# Reshaping a nanobody against 3-hydroxybutyryl-CoA dehydratase

The target was a bacterial 3-hydroxybutyryl-CoA dehydratase.

Target sequence: MLVGCLVPGVTKKITREKINKYAQASGDFNPLHIDEEFARKTVFKGTIAHGLLSAAYISEMMSNWLGESWLEGGELEVSFLHPVRSGDTITAGGKVIDISQNGSAEKIICEVYCQNQEGDLVIKGLCSCKINKYSKGV

Starting nanobody, numbered sequentially rather than by an antibody scheme: QVQLQESGGGLVQPGGSLRLSCAASGSISSSSDMGWYRQAPGKQRELVAAITAGGYTDYADSVKGRFTISRDNAKNTVYLQMNSLKPEDTAVYYCTAYDYFRSREYWGQGTQVTVSS

Backbone model:
């Protein structure tokens, strides 16, 4: 693994059904996400997806790529830059920007992002993951 | 503990200009979308302008071309430049912020803008 390596991306269509399922699973029933009449009168002019639903696709991308290492010790820090709506297509991507050694483990740092179908940056962030070479070899 | 503090309101003649500011204090992040609403006496509160954390802007039709929203993310401050003011712009102007991480809306206390001869 080298600095500059691209993370294999994930692309998802955001639907009303996915947003409603996320509200149920998370317990976040803010009417901005679920009540079209309420949300139409806000700065968003309609309902928006939960920020954390979109961030979850970055975690899915990292889990697909790094497997158990991500699940065990992955860390993610993000900034939300643009709303996501039902009907949007979100692509998660990333790039390795640093690799450091800590004894028998490597720590990788990636830039990560989500973009919508129009190329707007929806999320940007950093993530890190420890890869224990001994655990991987055994 | 997020607070929004508006300033810059006042009395102005028709055709004049004002610049509103809204400073966010506490733990609100630059990861928030911000905006301005207004409420005239006897009317419902209405959207005026919005700006995303990434800098994308939107305006009510009634203010397009006359009002400009901008932000300084380093200072967690949003601005509303109001030009060519009309008597119908008279209202209390409220700053808002939406924190995506907390899924919460925050509102300021409002600042009065009065446009009259």
């Amino acid at each position: 693994m080298l600095v500059g390596c691209l993370v294999p991306g994930v692309t998802k269509k955001i639907t009303r059904e996915k947003i409603n399922k996320y509200a149920q699973a998370s317990g976040d029933f803010n009417p901005l996400h679920i009540d079209e009449e309420f949300a139409r009168k806000t700065v968003f002019k309609g309902t928006i997806a939960h920020g954390l639903l979109s961030a979850a696709y970055i975690s899915e991308m990292m889990s697909n790529w790094l497997g158990e290492s991500w699940l065990e010790g992955g860390e993610l820090e993000v900034s939300f830059l643009h709303p996501v709506r039902s009907g949007d297509t979100i692509t998660a991507g990333g790039k390795v920007i640093d690799i450091s050694q800590n004894g028998s483990a490597e720590k990788i740092i990636c830039e990560v992002y989500c973009q919508n179908q129009e190329g707007d940056l929806v999320i940007k962030g950093l993530c890190s993951c420890k890869i224990n070479k001994y655990s991987k070899g055994v | 503990q997020v607070q929004l503090q508006e300033s810059g309101g006042g009395l102005v003649q028709p055709g004049g200009s004002l610049r509103l500011s809204c400073a966010a204090s506490g733990s609100i992040s630059s990861s928030s979308d911000m905006g301005w609403y207004r409420q005239a006496p006897g009317k419902q509160r209405e959207l005026v302008a919005a700006i995303t954390a990434g800098g994308y802007t939107d305006y009510a039709d009634s203010v397009k071309g006359r009002f400009t929203i901008s932000r300084d993310n380093a200072k967690n401050t949003v601005y509303l430049q109001m030009n060519s003011l009309k008597p119908e712009d008279t209202a209390v102007y409220y700053c808002t912020a939406y924190d995506y991480f907390r899924s919460r809306e925050y509102w300021g206390q409002g600042t009065q803008v009065t446009v009259s001869s």

Every structure and binding effect described here came from computation, and none was measured.

## D58->E

The first candidate lengthened D58, a residue in the binder's CDR2 that formed a salt bridge with K45 on a target loop. The predicted effect was strongly negative, and the starting design remained the running best. No reliable binding arrangement emerged. Glutamate has the same charge as aspartate, so the likely difficulty was its extra reach and flexibility.

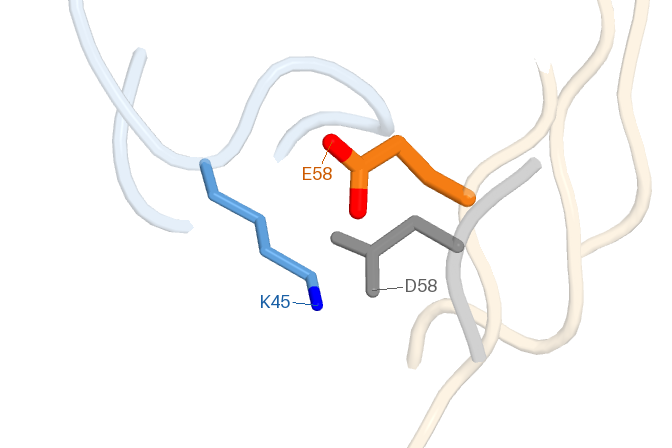
D58->E near target K45, with the old side chain in gray, the new one in orange and the target's residues in blue. Each close-up shows one of several predicted models, with close polar atoms joined by dashes; the text counts only contacts that most of the models share.

## D33->L

In CDR1, the binder's D33 rested against the ring of target F44. With leucine there, the nanobody was expected to be a much weaker binder, and it could not be placed on the target with confidence. A hydrophobic side chain looks like a natural partner for phenylalanine, but aspartate's compact shape or polarity may have mattered more.

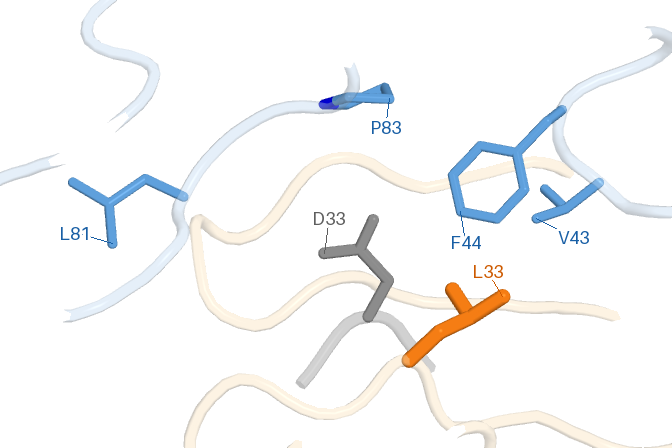
D33->L with target V43, F44, L81 and P83.

## Y98->V

The binder's Y98, in CDR3, lay against target L32, F44 and I48 and hydrogen-bonded to target H33. Replacing it with valine was predicted to be highly deleterious. The complex was too uncertain to read contacts from, but valine probably could not span the hydrophobic patch that the tyrosine ring had covered.

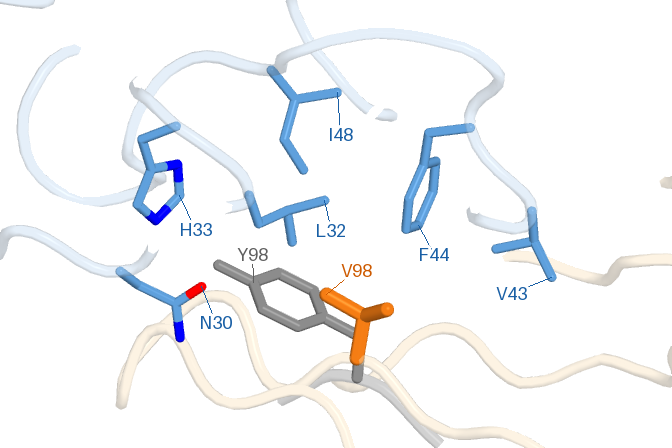
Y98->V with target N30, L32, H33, V43, F44 and I48.

## Y98->T

Threonine was next at Y98, offering a hydroxyl on a short side chain in place of the tyrosine that reached target L32, H33, F44 and I48. Predicted affinity decreased sharply, with no dependable model of the complex. Both small replacements had fared alike, which suggested that the ring's size and reach were what counted.

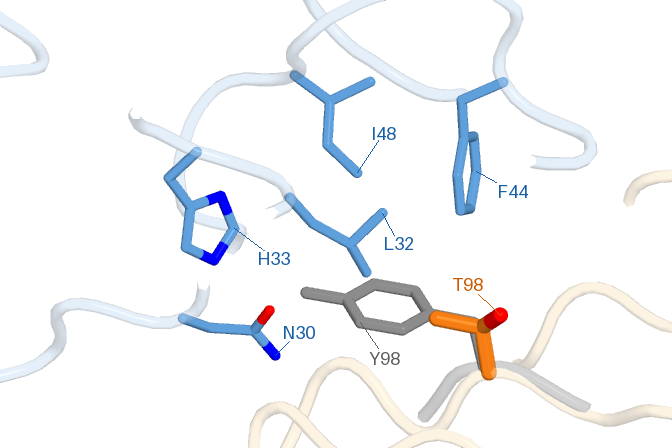
Y98->T superimposed on the earlier design's pose, with target N30, L32, H33, F44 and I48.

## F101->W + S103->D

This candidate changed two CDR3 residues. F101 had touched target L52 and F80, while S103 had hydrogen-bonded to target D28 and H33 and, through its backbone, to N30. The pair was predicted to be highly beneficial and became the running best.

W101 kept the contact with F80 and traded L52 for V78, placing its larger ring against a target strand. D103 retained the backbone bond to N30, hydrogen-bonded to both N30 and H33, and nestled against them. Elsewhere, the binder's framework residue Y37 gained hydrogen bonds to the backbone of target K41 and T42. The binder's S31 lost its contact with target S79, and Y98 lost its bond to H33.

A broader aromatic surface and a better polar fit could each have helped, apparently enough to outweigh placing D103 near the like charge of target D28. Neither substitution was tried alone, so the credit belonged to the pair.

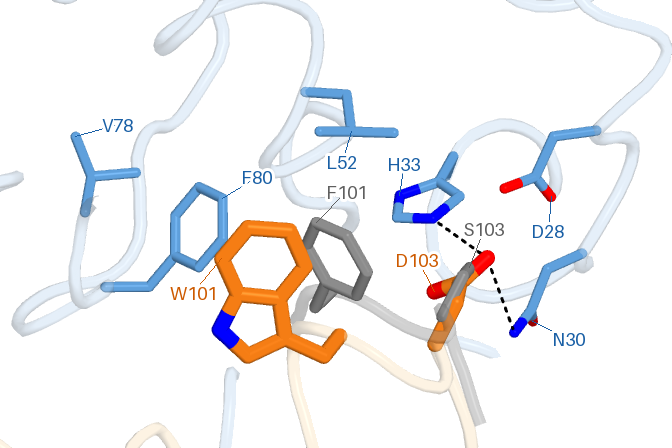
F101->W + S103->D with target D28, N30, H33, L52, V78 and F80.

## G54->F

G54 in the binder's CDR2 made a backbone-to-backbone hydrogen bond with target L81. Phenylalanine here ranked far lower than the running best in the predictions and gave no trustworthy pose. Glycine lets backbones approach closely and permits turns that other residues resist, so a bulky ring may have crowded the target or distorted the loop.

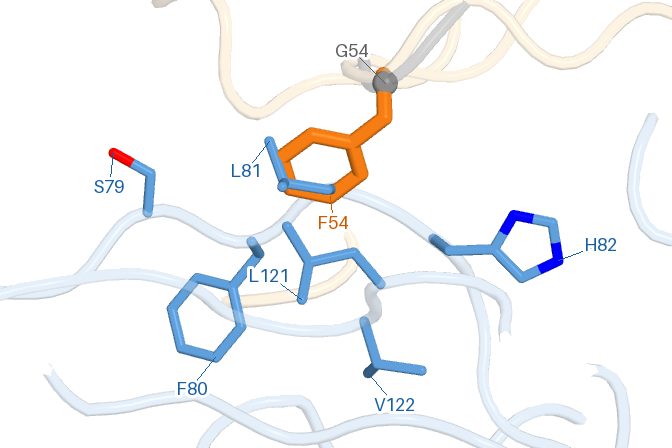
G54->F superimposed on the earlier design's pose, with target S79, F80, L81, H82, L121 and V122.

## A53->I

Next door, the binder's A53 touched target L81, and isoleucine offered that leucine a larger hydrophobic partner. The predicted effect was strongly negative. The nanobody found no well-defined position on the target, perhaps because a site so close to the backbone contact had room for little more than a methyl group.

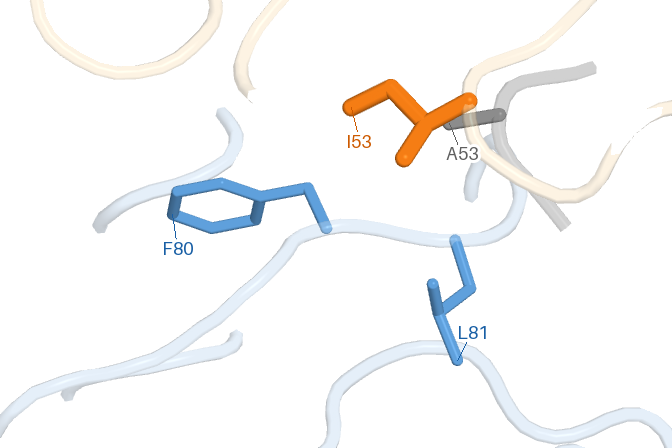
A53->I with target F80 and L81.

## D103->M

The binder's D103 hydrogen-bonded to target N30 and H33 while sitting near the negative charge of D28, a repulsion that methionine would remove. This candidate was expected to be a far weaker binder, and its placement was uncertain. Serine and aspartate were both short and able to hydrogen-bond, and losing that character probably cost more than relieving the repulsion gained.

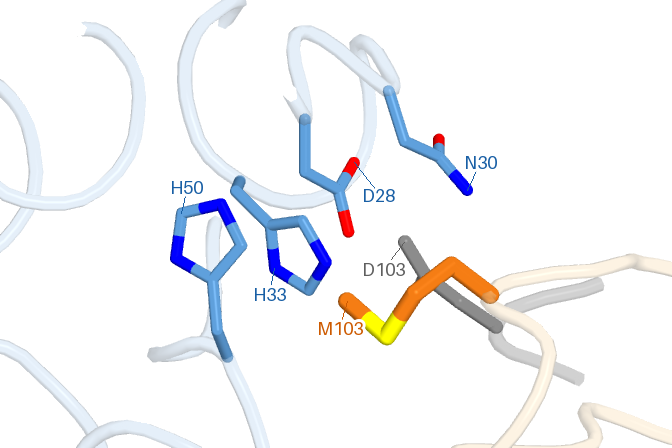
D103->M superimposed on the earlier design's pose, with target D28, N30, H33 and H50.

## D33->V

Valine, smaller than leucine, replaced the binder's D33 beside target F44. Predicted affinity decreased. V33 still touched F44, but the binder's A53 and G54 lost their contacts with target L81, and Y37 lost its bond to the T42 backbone. These losses suggested that position 33 influenced how the wider binding face was seated.

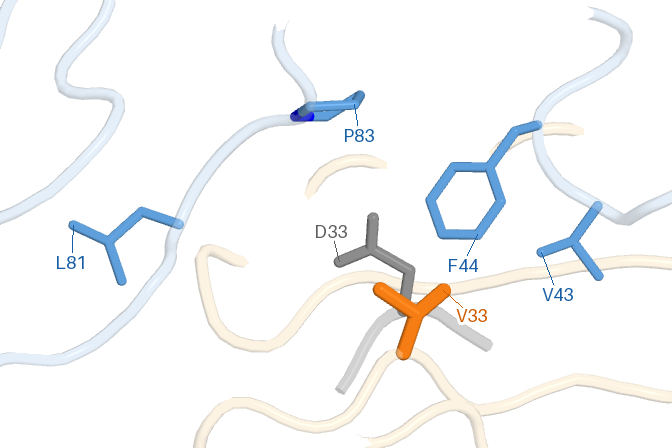
D33->V with target V43, F44, L81 and P83.

## D58->E

Glutamate was tried again at the binder's D58, the salt-bridge partner of target K45, now with W101 and D103 present. The substitution was predicted to be deleterious, though less severely than before. This time the complex was defined and E58 kept the salt bridge, so the contacts did not explain the decline. The longer side chain may simply have been a less comfortable fit.

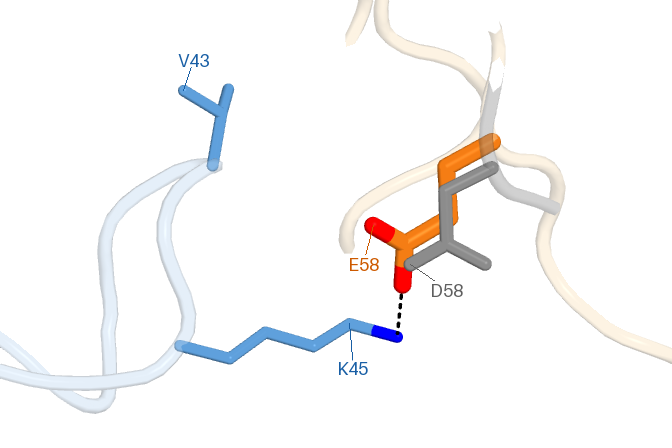
D58->E with target V43 and K45.

## D33->N + Y56->F

Two conservative substitutions came together: asparagine removed the charge of the binder's D33, next to target F44, and phenylalanine removed the hydroxyl of CDR2's Y56, which leaned on target H82. The pair ranked much lower in the predictions.

Both new residues kept their partners, and the binder's D103 gained a contact with target D28. However, the binder lost the hydrogen bonds from S31 to the target's F80 backbone and from Y37 to its T42 backbone, along with A53's contact with L81. The partial resemblance to D33->V pointed toward position 33, but Y56->F could also have contributed.

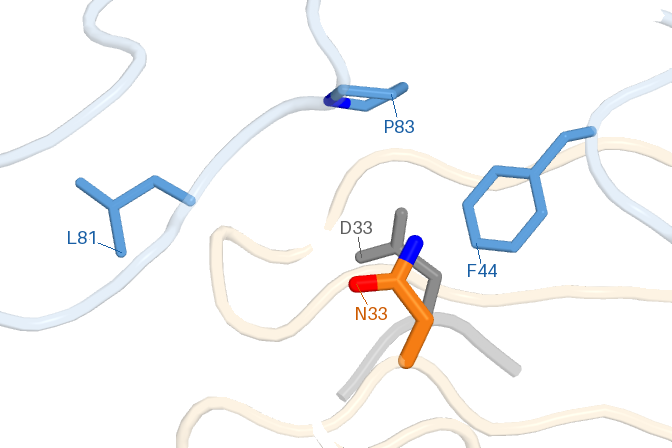
The D33->N substitution with target F44, L81 and P83.

## D33->L

Leucine returned at the binder's D33, still against target F44, this time alongside the revised CDR3. Predicted affinity fell steeply, and no credible complex was obtained. Every candidate lacking this aspartate had now fallen behind, including the one with similarly shaped asparagine. The carboxylate itself may have mattered, although its contact with F44 did not show why.

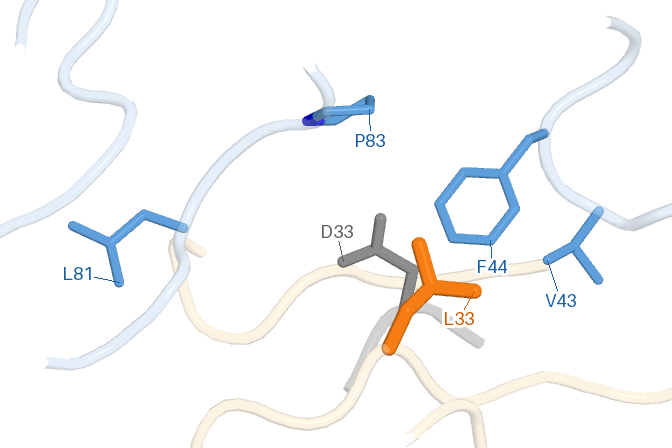
D33->L with target V43, F44, L81 and P83.

## S32->T

The binder's S32, in CDR1, had no consistent contact with the target. Adding a methyl group to make threonine had a positive predicted effect, and this candidate became the running best. T32 made no lasting target contact either, leaving the gain unexplained by the interface. One possibility was that its branched side chain steadied the loop between S31 and D33.

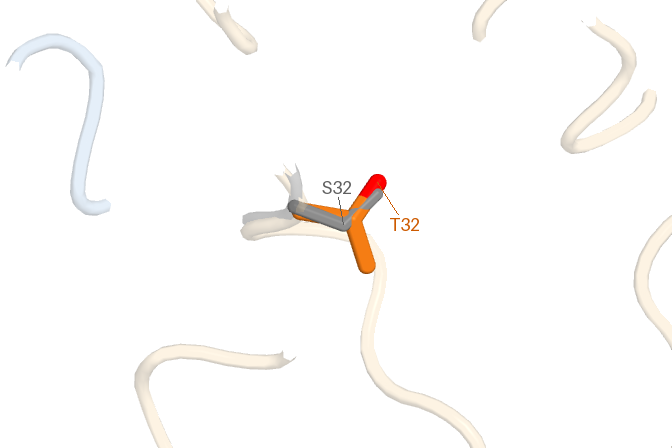
S32->T, with no target residue near enough to be drawn.

## S31->Y + A53->V

The binder's S31 touched target F80 and hydrogen-bonded to its backbone, while A53 sat against the adjacent L81. Enlarging them to tyrosine and valine was predicted to be strongly deleterious, and the binding mode was unresolved. Either substitution could have crowded this stretch of the target. The earlier A53->I result made valine a suspect without clearing tyrosine.

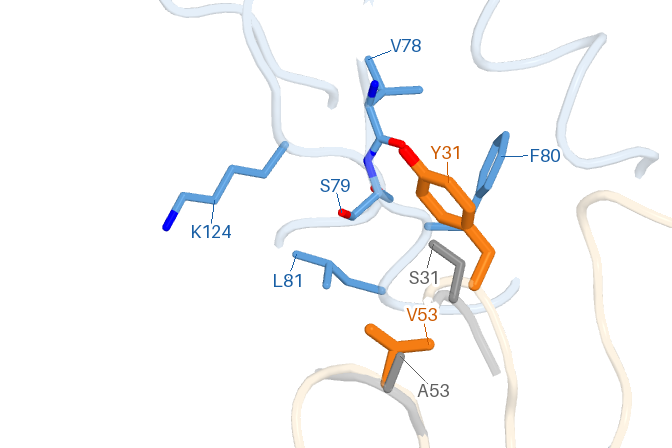
S31->Y + A53->V superimposed on the earlier design's pose, with target V78, S79, F80, L81 and K124.

## S31->I

Here the binder's S31 was changed alone, exchanging the serine that bonded to the target's F80 backbone for isoleucine. The result was expected to be a much weaker binder, with no convincing pose. Isoleucine and tyrosine are both bulkier than serine, and neither has a hydroxyl close to the main chain, so this site probably favored a small polar residue.

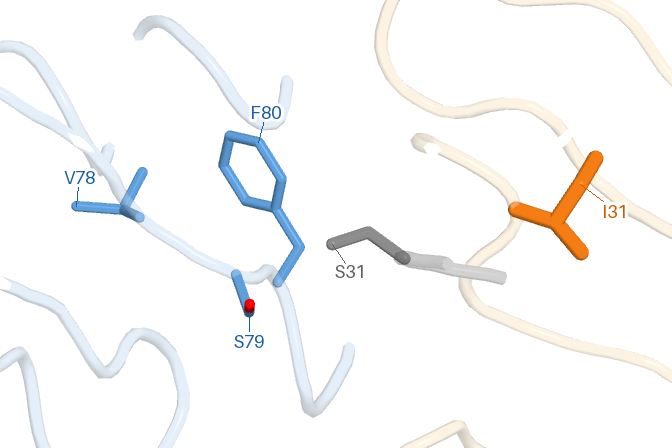
S31->I superimposed on the earlier design's pose, with target V78, S79 and F80.

## G54->F

Phenylalanine was retried at the binder's G54, the backbone partner of target L81, now with T32 in place. The predicted effect was again strongly negative, and the complex could not be modelled reliably. The repeat supported the idea that this turn needed glycine's small size or flexibility.

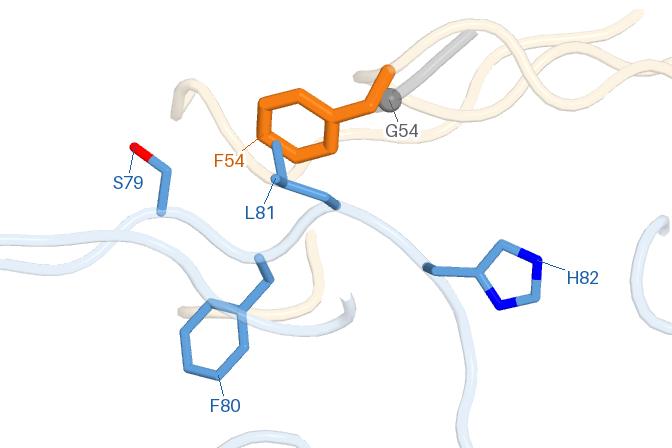
G54->F superimposed on the earlier design's pose, with target S79, F80, L81 and H82.

## E105->F

E105 in the binder's CDR3 only grazed target T42. With phenylalanine there, predicted affinity increased, and the candidate became the running best. F105 settled against target L32, T42 and F44, joining Y98 on the same hydrophobic patch. The likely benefit was that a charged side chain doing little at the interface gave way to a ring that could cover nonpolar surface.

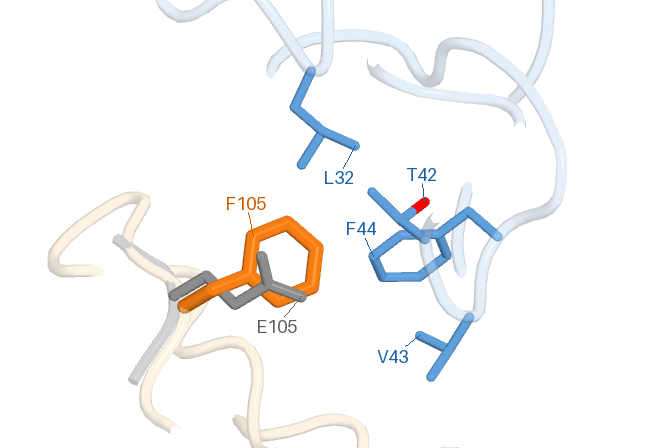
E105->F with target L32, T42, V43 and F44.

## What the predictions favor for this target

The best design overall carried S32->T + F101->W + S103->D + E105->F. It ranked far higher than the starting nanobody in the predictions, and its interface was modelled with confidence.

Final sequence: QVQLQESGGGLVQPGGSLRLSCAASGSISSSTDMGWYRQAPGKQRELVAAITAGGYTDYADSVKGRFTISRDNAKNTVYLQMNSLKPEDTAVYYCTAYDYWRDRFYWGQGTQVTVSS

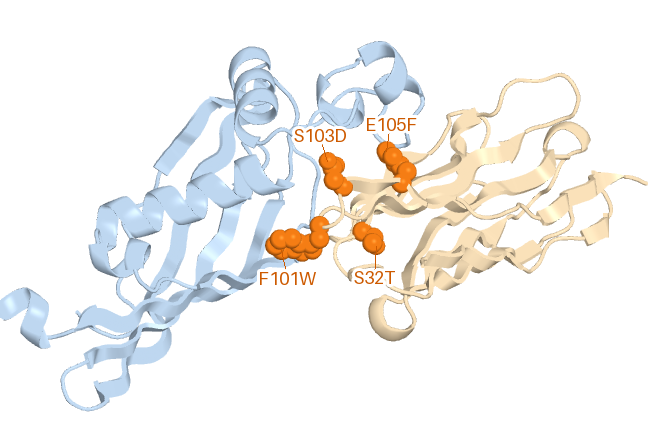
The final complex, with the target in pale blue, the binder in pale orange and side chains that differ from the start as orange spheres.

The predictions favored aromatic CDR3 side chains on the target's hydrophobic surfaces: Y98 and F105 against L32 and F44, and Y100 and W101 against F80, with W101 also reaching V78. Beside target N30 and H33, they favored a short hydrogen-bonding residue at binder position 103. Aspartate served there despite nearby D28, although its advantage over serine was seen only together with W101.

Along the backbone of target F80 and L81, the preference was for small residues, namely the binder's S31, A53 and G54. Aspartate was preferred at binder position 33, against F44, and at 58, opposite K45, while threonine helped at 32 without a steady contact. The binder's Y37, L47 and A50 around target V43, T52 at L81 and Y56 at H82 completed the interface, but none was varied on its own.

The changes to avoid, by these predictions, were adding bulk near the F80 and L81 backbone, shrinking Y98, making position 103 hydrophobic, and replacing D33 or D58, even with a close chemical relative.